# Changes to a minibinder against a YdhG-like domain-containing protein

The target was a YdhG-like domain-containing protein from Bacteria candidate phyla.

Target sequence: MKSPWYEYLNKLDKEKRDIVVTILAIAKKHTLEPEETMSYGVPTLKSNGNYIIAVAAHKNHVGVYPFGEAPIIAVKHMLGDVKTSKGTICFPYNALPTEEQLAAIVAFNLNR

Starting binder sequence: MSREERRVKRIIKEAFTEVVEENPDEFLPDLDPDMIDLLAKAMAPEIVRRGAKTRREIIEEMIRILETEKKIPGSPEELAKSLKKRL

The two are predicted to dock like this:
Amino acid sequence: MKSPWYEYLNKLDKEKRDIVVTILAIAKKHTLEPEETMSYGVPTLKSNGNYIIAVAAHKNHVGVYPFGEAPIIAVKHMLGDVKTSKGTICFPYNALPTEEQLAAIVAFNLNR
Amino acid sequence: MSREERRVKRIIKEAFTEVVEENPDEFLPDLDPDMIDLLAKAMAPEIVRRGAKTRREIIEEMIRILETEKKIPGSPEELAKSLKKRL
């Protein structure tokens, strides 16, 4: 059955597609009762109606969108010099998110 | 996409681009042209459905969506705040 992420992923070049697929697969592994959806054109995971994490590939970074400032504040100690905003974590392609970072973001949103 | 939706999409992209150009440190590198295109493509059909015609009306509906739709990736509150300065 075709994922709702399919068309977004197919527009990416292979390298970026593989990266986004891997990040989403890791995040999904940690998401209780995961639901794949799209949020304003961005691949997104939900759990029990709650928005958990969205991921998009950009020219020079991967955007990780944890749907709020609170999850970013909670994991900021794990991010080193990775640039953040109030709703986005910007991972450069030479320092992609680790499973530990992704798991922490997902865990925060599952328990909020 | 209809002709009206493409027109509205173009206006949305222009407004977001202006927001980024005024505040690059706040919105870059995240709100790049690719992200702006994704958001504009998603918002245009809804704004057309709401009946917005002028640039001011379209920006007002963008703000309303950003303030009420907590499911938008990124920083919708900051975008809405910046857009209000352009009315």
């Amino acid at each position: 059955m075709k994922s709702p992420w399919y068309e977004y992923l197919n527009k990416l070049d292979k390298e970026k597609r593989d990266i986004v697929v891997t990040i989403l697969a890791i995040a999904k592994k940690h998401t209780l009762e995961p639901e794949e959806t799209m949020s304003y054109g961005v691949p997104t995971l939900k759990s029990n109606g709650n928005y958990i994490i969205a991921v998009a590939a950009h020219k020079n970074h991967v955007g990780v969108y944890p749907f709020g400032e609170a999850p970013i504040i909670a994991v900021k100690h794990m991010l080193g010099d990775v640039k953040t905003s109030k709703g986005t974590i910007c991972f450069p392609y030479n320092a992609l998110p680790t499973e530990e970072q992704l798991a922490a973001i997902v865990a925060f949103n599952l328990n909020r | 996409m209809s002709r009206e939706e493409r027109r509205v999409k173009r206006i949305i992209k222009e407004a977001f681009t202006e927001v980024v150009e005024e505040n690059p440190d706040e919105f870059l590198p995240d709100l790049d042209p690719d992200m702006i295109d994704l958001l504009a493509k998603a918002m245009a059909p809804e704004i057309v459905r709401r009946g917005a015609k002028t640039r001011r009306e379209i920006i007002e509906e963008m703000i309303r969506i950003l303030e009420t739709e907590k499911k938008i990736p990124g920083s919708p509150e900051e975008l809405a705040k910046s857009l209000k300065k352009r009315l």

All structures and binding effects described here were predicted by computation, and none was measured experimentally.

## Arginine in place of Pro29, alanine in place of Glu78

In the starting binder, the first parent, Pro29 of helix 2 rested against target His61, Lys83 and Cys90, while Glu78 of helix 5 formed a salt bridge with target Lys86. The two changes were predicted to destabilize the complex, and no reliable binding mode emerged. Placing a positive charge near one target lysine and removing the partner of another may both have been unfavorable.

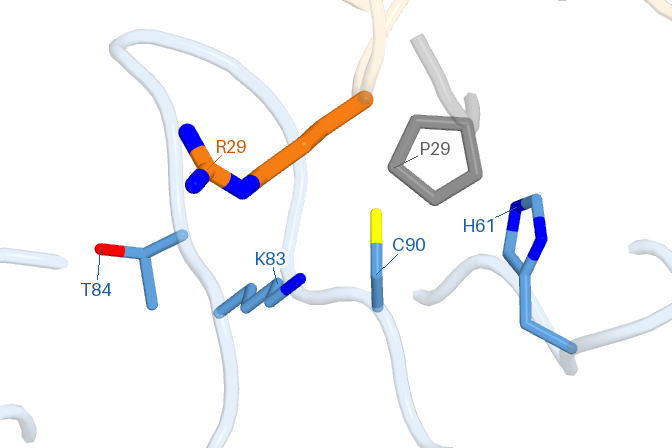
Arginine in place of Pro29 near target His61, Lys83, Thr84 and Cys90, with the old side chain gray, the new one orange and target residues blue. Here and below, any dashes link polar atoms that lie close in one sampled model; the text goes by what most predictions agree on, which may be fewer bonds.

## Arginine in place of Asp32 and Glu78, leucine in place of Ala42

The binder's loop residue Asp32 hydrogen-bonded to target His58, Ala42 in helix 3 lay against target Tyr40, and Glu78 paired with target Lys86. This variant was predicted to destabilize the complex strongly. Its placement was uncertain, but reversing two negative charges near a lysine-rich surface was a plausible cause.

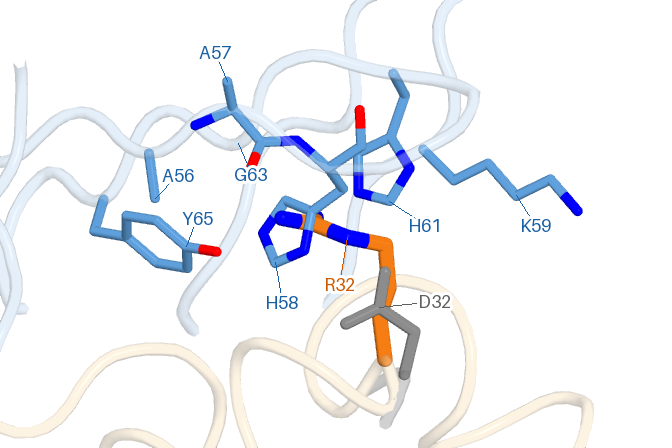
Arginine in place of Asp32, overlaid on the parent's pose near target His58, Lys59 and His61.

## Isoleucine in place of Asp32, valine in place of Ser75, arginine in place of Glu78

Binder Asp32, Ser75 and Glu78 made polar contacts with target His58, the Gly87 backbone and Lys86, respectively. A large destabilization was predicted, with no dependable pose. The two hydrocarbon side chains could not supply hydrogen bonds, and arginine may have repelled target Lys86.

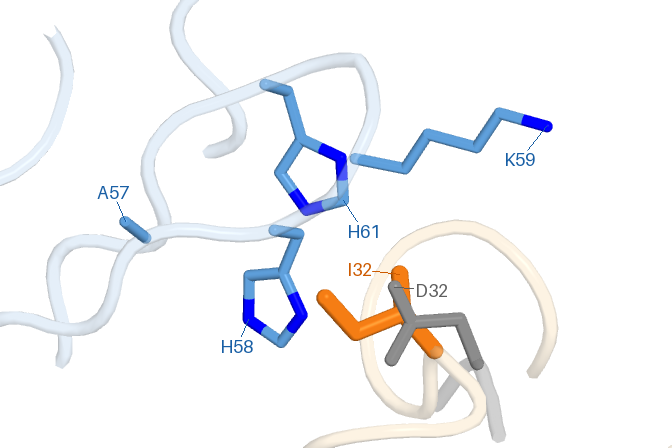
Isoleucine in place of Asp32, overlaid on the parent's pose near target Ala57, His58, Lys59 and His61.

## Leucine in place of Pro29, serine in place of Ala42

Binder Pro29 touched target His61, Lys83 and Cys90, and Ala42 touched target Tyr40. Together the changes were predicted to stabilize the complex, and this variant became the parent. Leu29 contacted target Lys83, Thr84 and Cys90. Ser42 stayed against target Tyr40 and added a hydrogen bond to the Gly41 backbone. Leucine's longer reach, serine's small hydroxyl or both could have accounted for the gain.

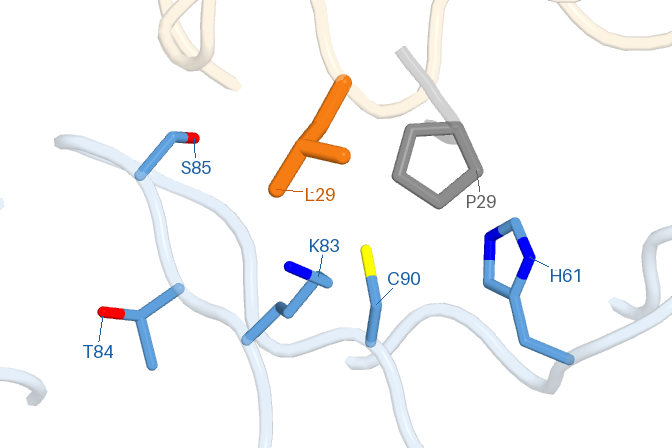
Leucine in place of Pro29 near target His61, Lys83, Thr84, Ser85 and Cys90.

## Proline in place of Leu29, alanine in place of Ser42, leucine in place of Ser75

This variant reversed both recent changes and also replaced the binder loop serine that bonded to the target Gly87 backbone. It was predicted to destabilize the complex markedly. Pro29 reached only target Cys90, Ala42 lacked the bond to target Gly41, and Leu75 found no lasting partner. Binder Lys71 gained contact with target Phe67, which apparently did not offset these losses.

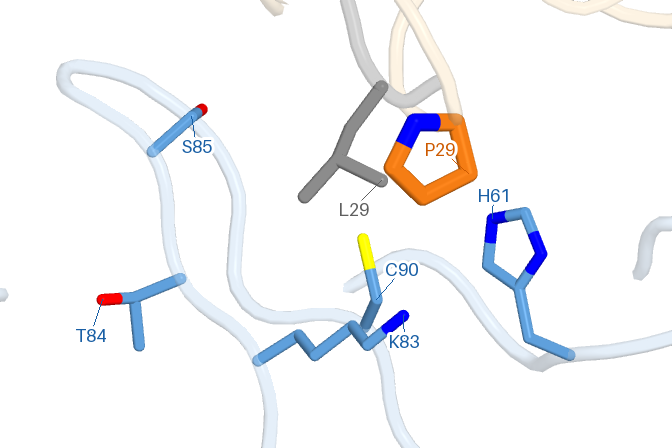
Proline in place of Leu29 near target His61, Lys83, Thr84, Ser85 and Cys90.

## Alanine in place of Glu69, glutamate in place of Lys71

In the binder loop after helix 4, Glu69 grazed target Tyr40, and Lys71 lay against target Tyr40 and Tyr51. Predicted stability was essentially unchanged, so the parent was kept. Both new residues preserved those contacts, and Leu29 gained a backbone hydrogen bond with target His61. Packing at position 71 seemed to tolerate either charge.

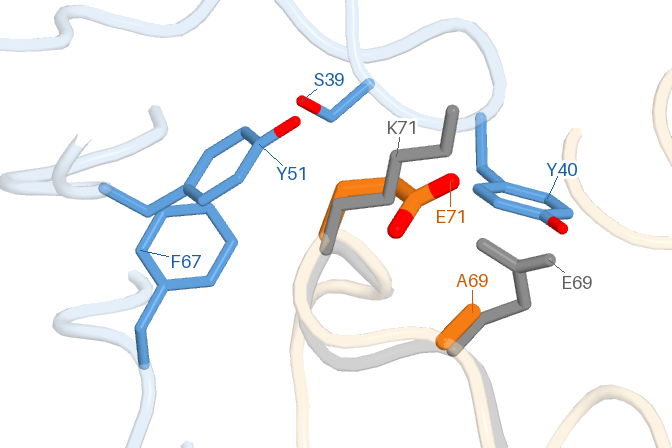
Glutamate in place of Lys71 and alanine in place of Glu69 near target Ser39, Tyr40, Tyr51 and Phe67.

## Histidine in place of Asp32, lysine in place of Gly74

Binder Asp32 bonded to target His58, while the loop residue Gly74 brushed target Tyr65, Gly87 and Thr88. The pair was predicted to destabilize the complex severely and could not be placed with confidence. Either larger side chain may have crowded the interface, and losing glycine may have strained the loop.

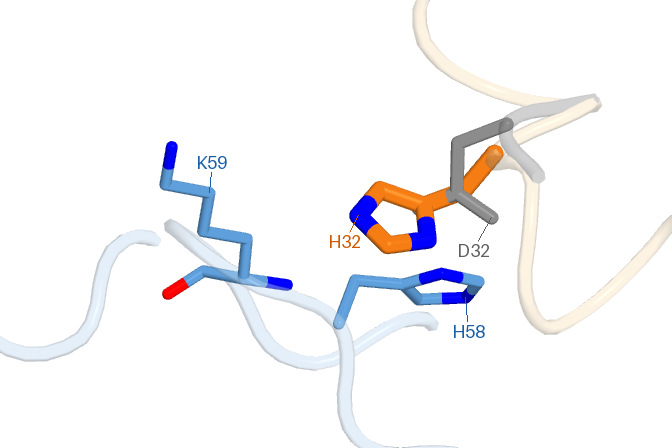
Histidine in place of Asp32, overlaid on the parent's pose near target His58 and Lys59.

## Tyrosine in place of Leu39, alanine in place of Ile72

Binder Leu39 in helix 3 and Ile72 in the loop both pressed against target Tyr40. The prediction was a much less stable complex, without a well-defined pose. Enlarging one side chain while shortening the other probably spoiled the hydrophobic fit around that ring.

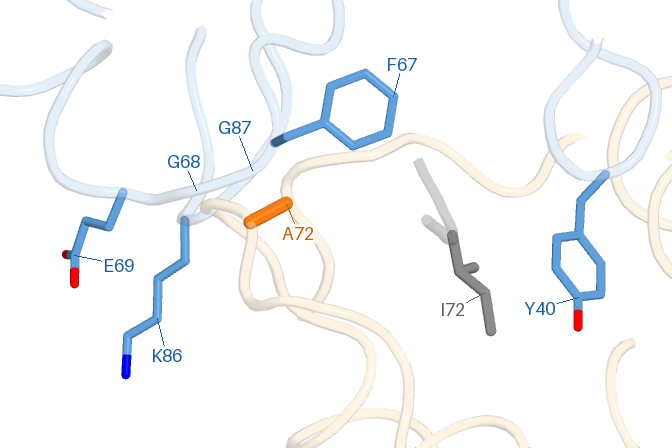
Alanine in place of Ile72, overlaid on the parent's pose near target Tyr40, Phe67 and Lys86.

## Glutamate in place of Asp30, tyrosine in place of Leu38

Binder Asp30, in helix 2, hydrogen-bonded to target His61 and Tyr65 and touched His58 and Thr88. Leu38, in helix 3, covered target Gly41. These changes were predicted to destabilize the complex. Glu30 bonded to target Ser85 instead, Tyr38 met target Tyr8 and Val42, and binder Met35 lost target His58. The larger side chains may have displaced a close-fitting surface.

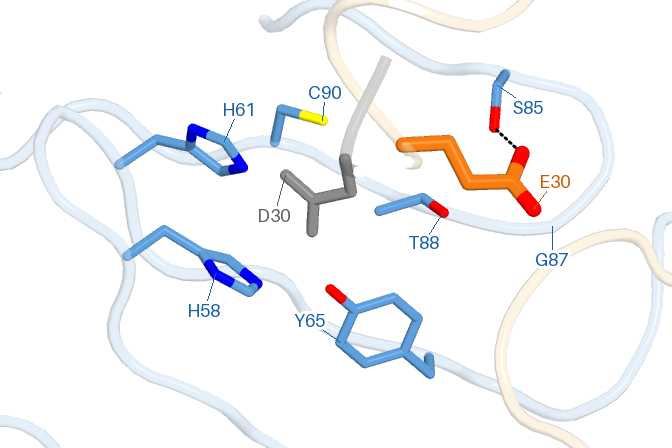
Glutamate in place of Asp30 near target His58, His61, Tyr65, Ser85 and Thr88.

## Aspartate in place of Glu26 and Glu69, arginine in place of Glu78

Binder Glu26 and Glu69 made only glancing contact with target Ser85 and Tyr40, respectively, whereas Glu78 held its salt bridge to target Lys86. Strong destabilization was predicted, and the binding mode was unresolved. Arg78 was the likeliest cause, since all variants carrying it fared very poorly, although it was never tested alone.

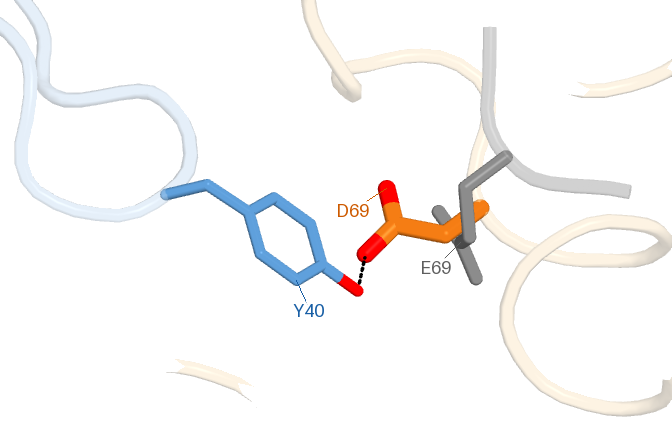
Aspartate in place of Glu69 near target Tyr40.

## Arginine in place of Glu26, asparagine in place of Glu78

Binder Glu26 sat at the edge of target Ser85, and Glu78 paired with target Lys86. The variant was predicted to destabilize the complex. Arg26 had no consistent contact, and Asn78 only skimmed target Lys86. Binder Leu29 and Met35 also lost target Lys83 and His58, respectively. A neutral amide was probably a poor substitute for the salt bridge.

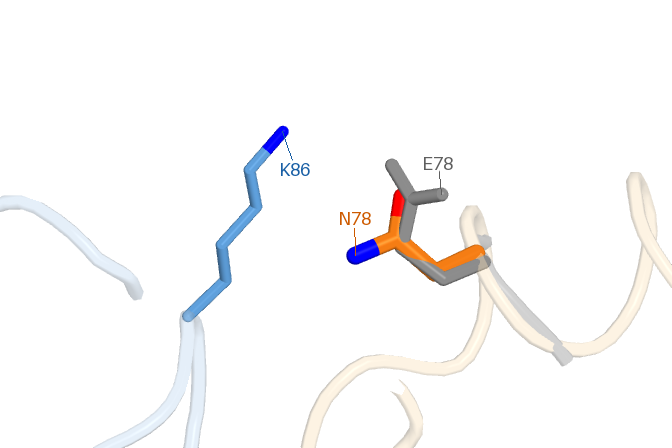
Asparagine in place of Glu78 near target Lys86.

## Aspartate in place of Glu69, valine in place of Ile72

Binder Glu69 scarcely reached target Tyr40, whereas Ile72 packed against it. Shortening both was predicted to stabilize the complex, and the variant became the parent. Asp69 now packed against and hydrogen-bonded to target Tyr40, Val72 kept its contact, and binder Pro73 joined them, although Leu29 lost target Lys83. The smaller residues may have let the loop close more snugly around the tyrosine.

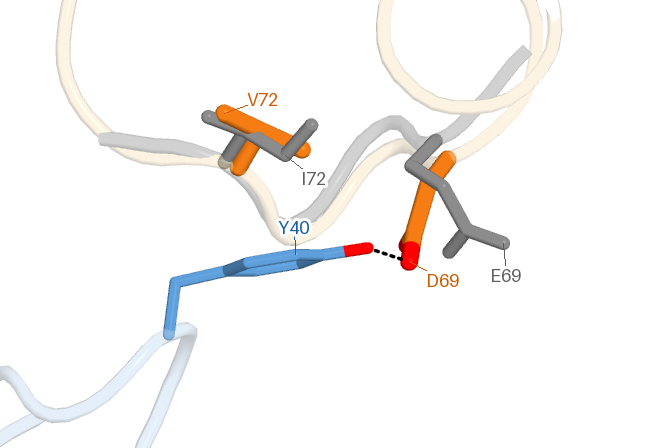
Valine in place of Ile72 and aspartate in place of Glu69 near target Tyr40.

## Threonine in place of Asp32, asparagine in place of Ser75

Binder Asp32 and Ser75 hydrogen-bonded to target His58 and the Gly87 backbone, respectively. A more stable complex was predicted, and both changes were carried forward. Neither bond appeared in this model, but Thr32 rested on target His58 and Asn75 on target Lys86. Binder Leu29 gained target Lys83 and Thr84, while Asp30 left target His58 and His61 and bonded to Ser85. Compact polar residues may have allowed helix 2 to settle against this target loop.

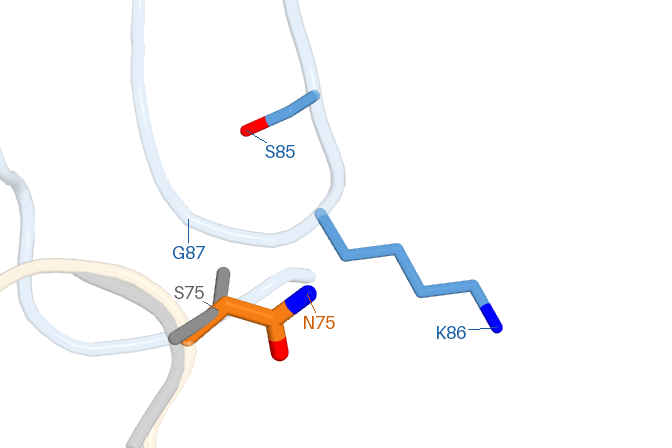
Asparagine in place of Ser75 near target Ser85, Lys86 and Gly87.

## Lysine in place of Arg49, glutamate in place of Arg56, leucine in place of Arg86

These binder arginines, in helices 3, 4 and 5, had no persistent contact with the target. Replacing them was predicted to destabilize the complex. The new residues were likewise unengaged, and binder Asp34 lost target His58. The contacts did little to explain the result.

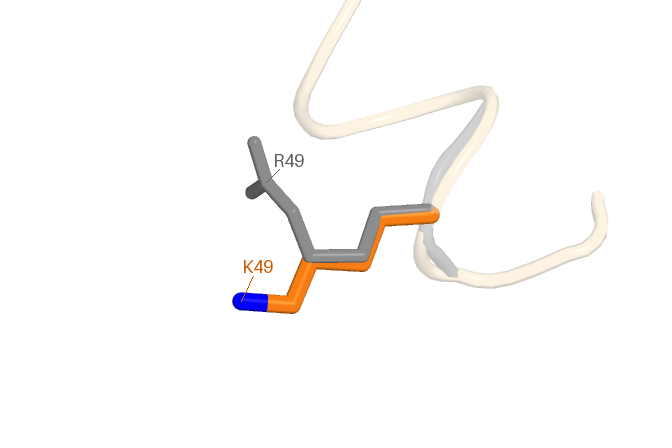
Lysine in place of Arg49, with no target residue close enough to be drawn.

## Isoleucine in place of Phe27, glutamate in place of Asp34, valine in place of Ile58

Binder Asp34, in helix 3, touched target His58, while binder Phe27 and Ile58 made no regular target contact. The three changes were predicted to stabilize the complex and gave the next parent. Glu34 retained target His58 and added a hydrogen bond to the Lys59 backbone. Its extra reach was the most visible explanation, though the other two changes, still out of contact, may have contributed indirectly.

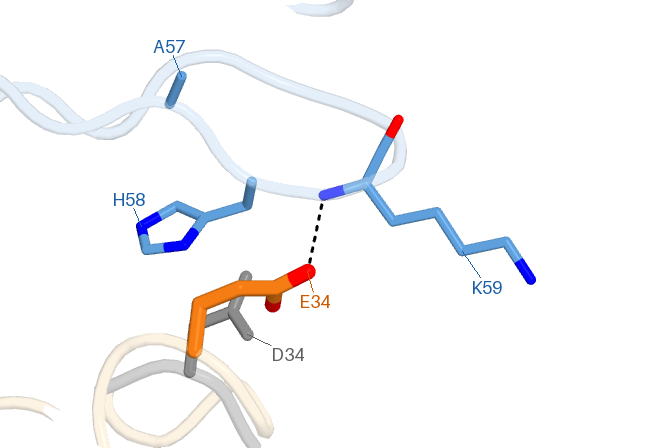
Glutamate in place of Asp34 near target Ala57, His58 and Lys59.

## Glutamate in place of Asp37, lysine in place of Leu39

In binder helix 3, Asp37 had no steady partner and Leu39 lay against target Tyr40. The predicted effect was a large destabilization. Glu37 remained unengaged, and Lys39 hardly touched the tyrosine. Helix 2 also rearranged its contacts: Leu29 lost target Thr84, Ser85 and Cys90, Ile27 met target Lys83 and Cys90, and Asp30 bonded to target His61. A charged residue probably suited the hydrophobic cluster around target Tyr40 poorly.

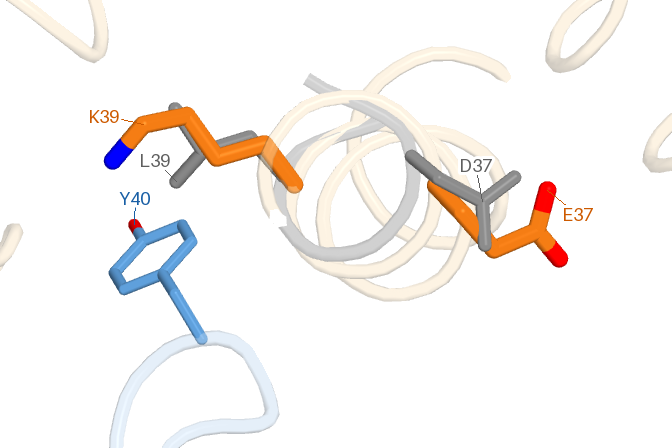
Lysine in place of Leu39 and glutamate in place of Asp37 near target Tyr40.

## Glutamate in place of Arg56, proline in place of Lys70

Binder Arg56 lay outside the interface, and the loop residue Lys70 grazed target Phe67. This combination was predicted to destabilize the complex greatly. Pro70 brushed target Tyr51 and Phe67, while Glu56 made no lasting contact, leaving the result unexplained at the interface. Proline may have distorted the loop, but Glu56 had also appeared in an earlier destabilizing variant.

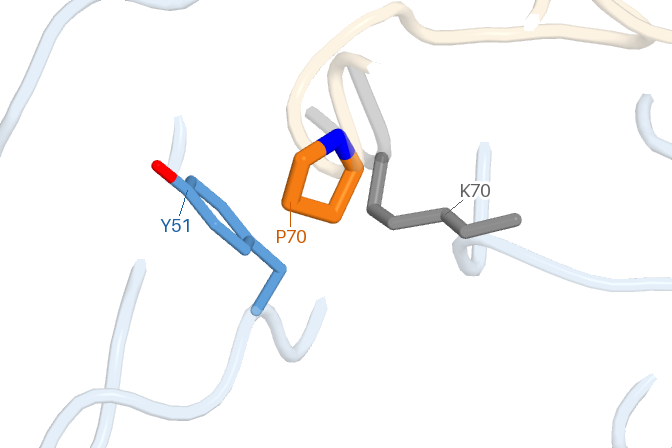
Proline in place of Lys70 near target Tyr51.

## Phenylalanine in place of Leu38, leucine in place of Met43

In binder helix 3, Leu38 covered target Gly41 and Met43 touched target Tyr40. Marked destabilization was predicted. Leu43 kept its contact, but Phe38 met target Tyr8 and Val42, as tyrosine had. Binder Leu29 lost target Thr84 and Ser85, and Asp30 lost its bond to Ser85 while gaining packing against target Thr88. An aromatic ring at position 38 may have been too bulky, though neither ring was tested alone.

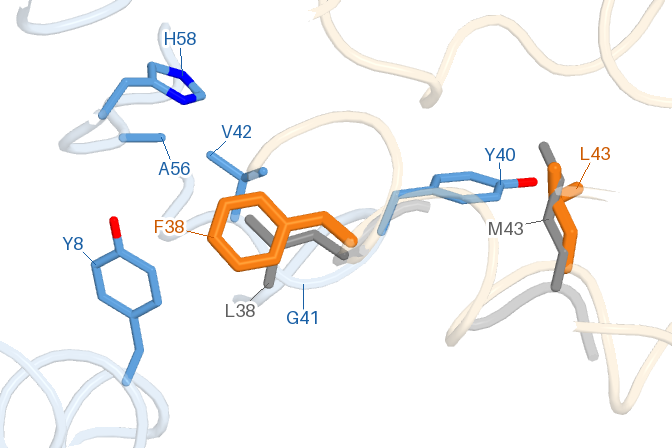
Phenylalanine in place of Leu38 and leucine in place of Met43 near target Tyr8, Tyr40, Gly41 and Val42.

## Lysine in place of Glu34, glutamate in place of Asp69

Binder Glu34 touched target His58 and bonded to the Lys59 backbone, and Asp69 bonded to target Tyr40. The changes were predicted to destabilize the complex strongly. Lys34 lost both partners, Glu69 only skimmed the tyrosine, and binder Ile65 lost it too. Binder Asp30 traded bonds to target Ser85 and Thr88 for His61 and Tyr65. Charge seemed to matter at position 34, and length at position 69.

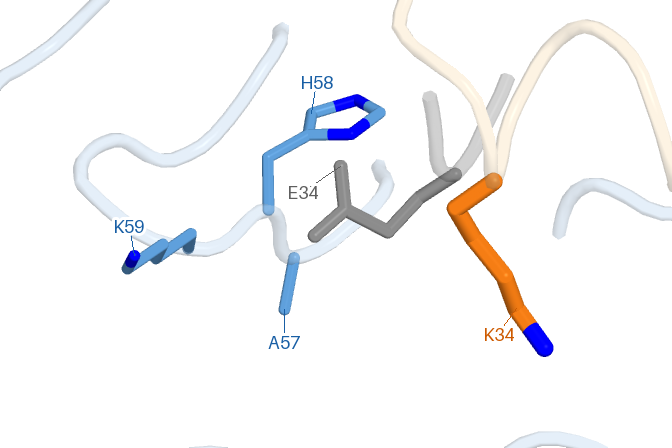
Lysine in place of Glu34 near target Ala57, His58 and Lys59.

## The final design and what the predictions favored

The best design carried Ile27, Leu29, Thr32, Glu34, Ser42, Val58, Asp69, Val72 and Asn75. It was predicted to form a far more stable complex than the starting binder, with a confidently modelled interface.

Final binder sequence: MSREERRVKRIIKEAFTEVVEENPDEILLDLTPEMIDLLAKSMAPEIVRRGAKTRREVIEEMIRILETDKKVPGNPEELAKSLKKRL

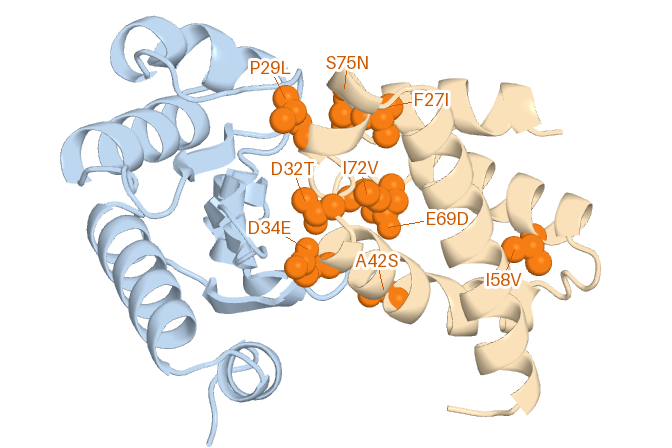
The final complex, with the target pale blue, the binder pale orange and side chains that differ from the start as orange spheres.

Because changes were always combined, the preferences at individual positions remained inferences. The predictions favored surrounding target Tyr40 with nonaromatic hydrophobic residues (binder Leu39, Met43, Ile65, Val72 and Pro73) and short polar ones: Asp69, bonding to the tyrosine, and Ser42, bonding to the neighboring Gly41 backbone. Binder Leu38 covered target Gly41, and Met35 bridged target Val42, His58 and Tyr65.

Near target His58 and Lys59, they favored glutamate at binder position 34 and a compact polar residue at 32, where threonine hydrogen-bonded to His58 in the final model. Along the target stretch from Lys83 to Cys90, they favored leucine at 29 for packing, aspartate at 30 for hydrogen bonds and asparagine at 75. Retaining Glu78 was also favored, although its salt bridge was not among the final contacts.

The predictions disfavored variants with positive charge at binder positions 29, 32, 34, 39, 74 or 78, aromatic rings at 38 or 39, hydrophobic side chains at 32 or 75, proline at 70 or alanine at 72. Replacing binder Arg56 with glutamate also accompanied losses, despite its position outside the interface.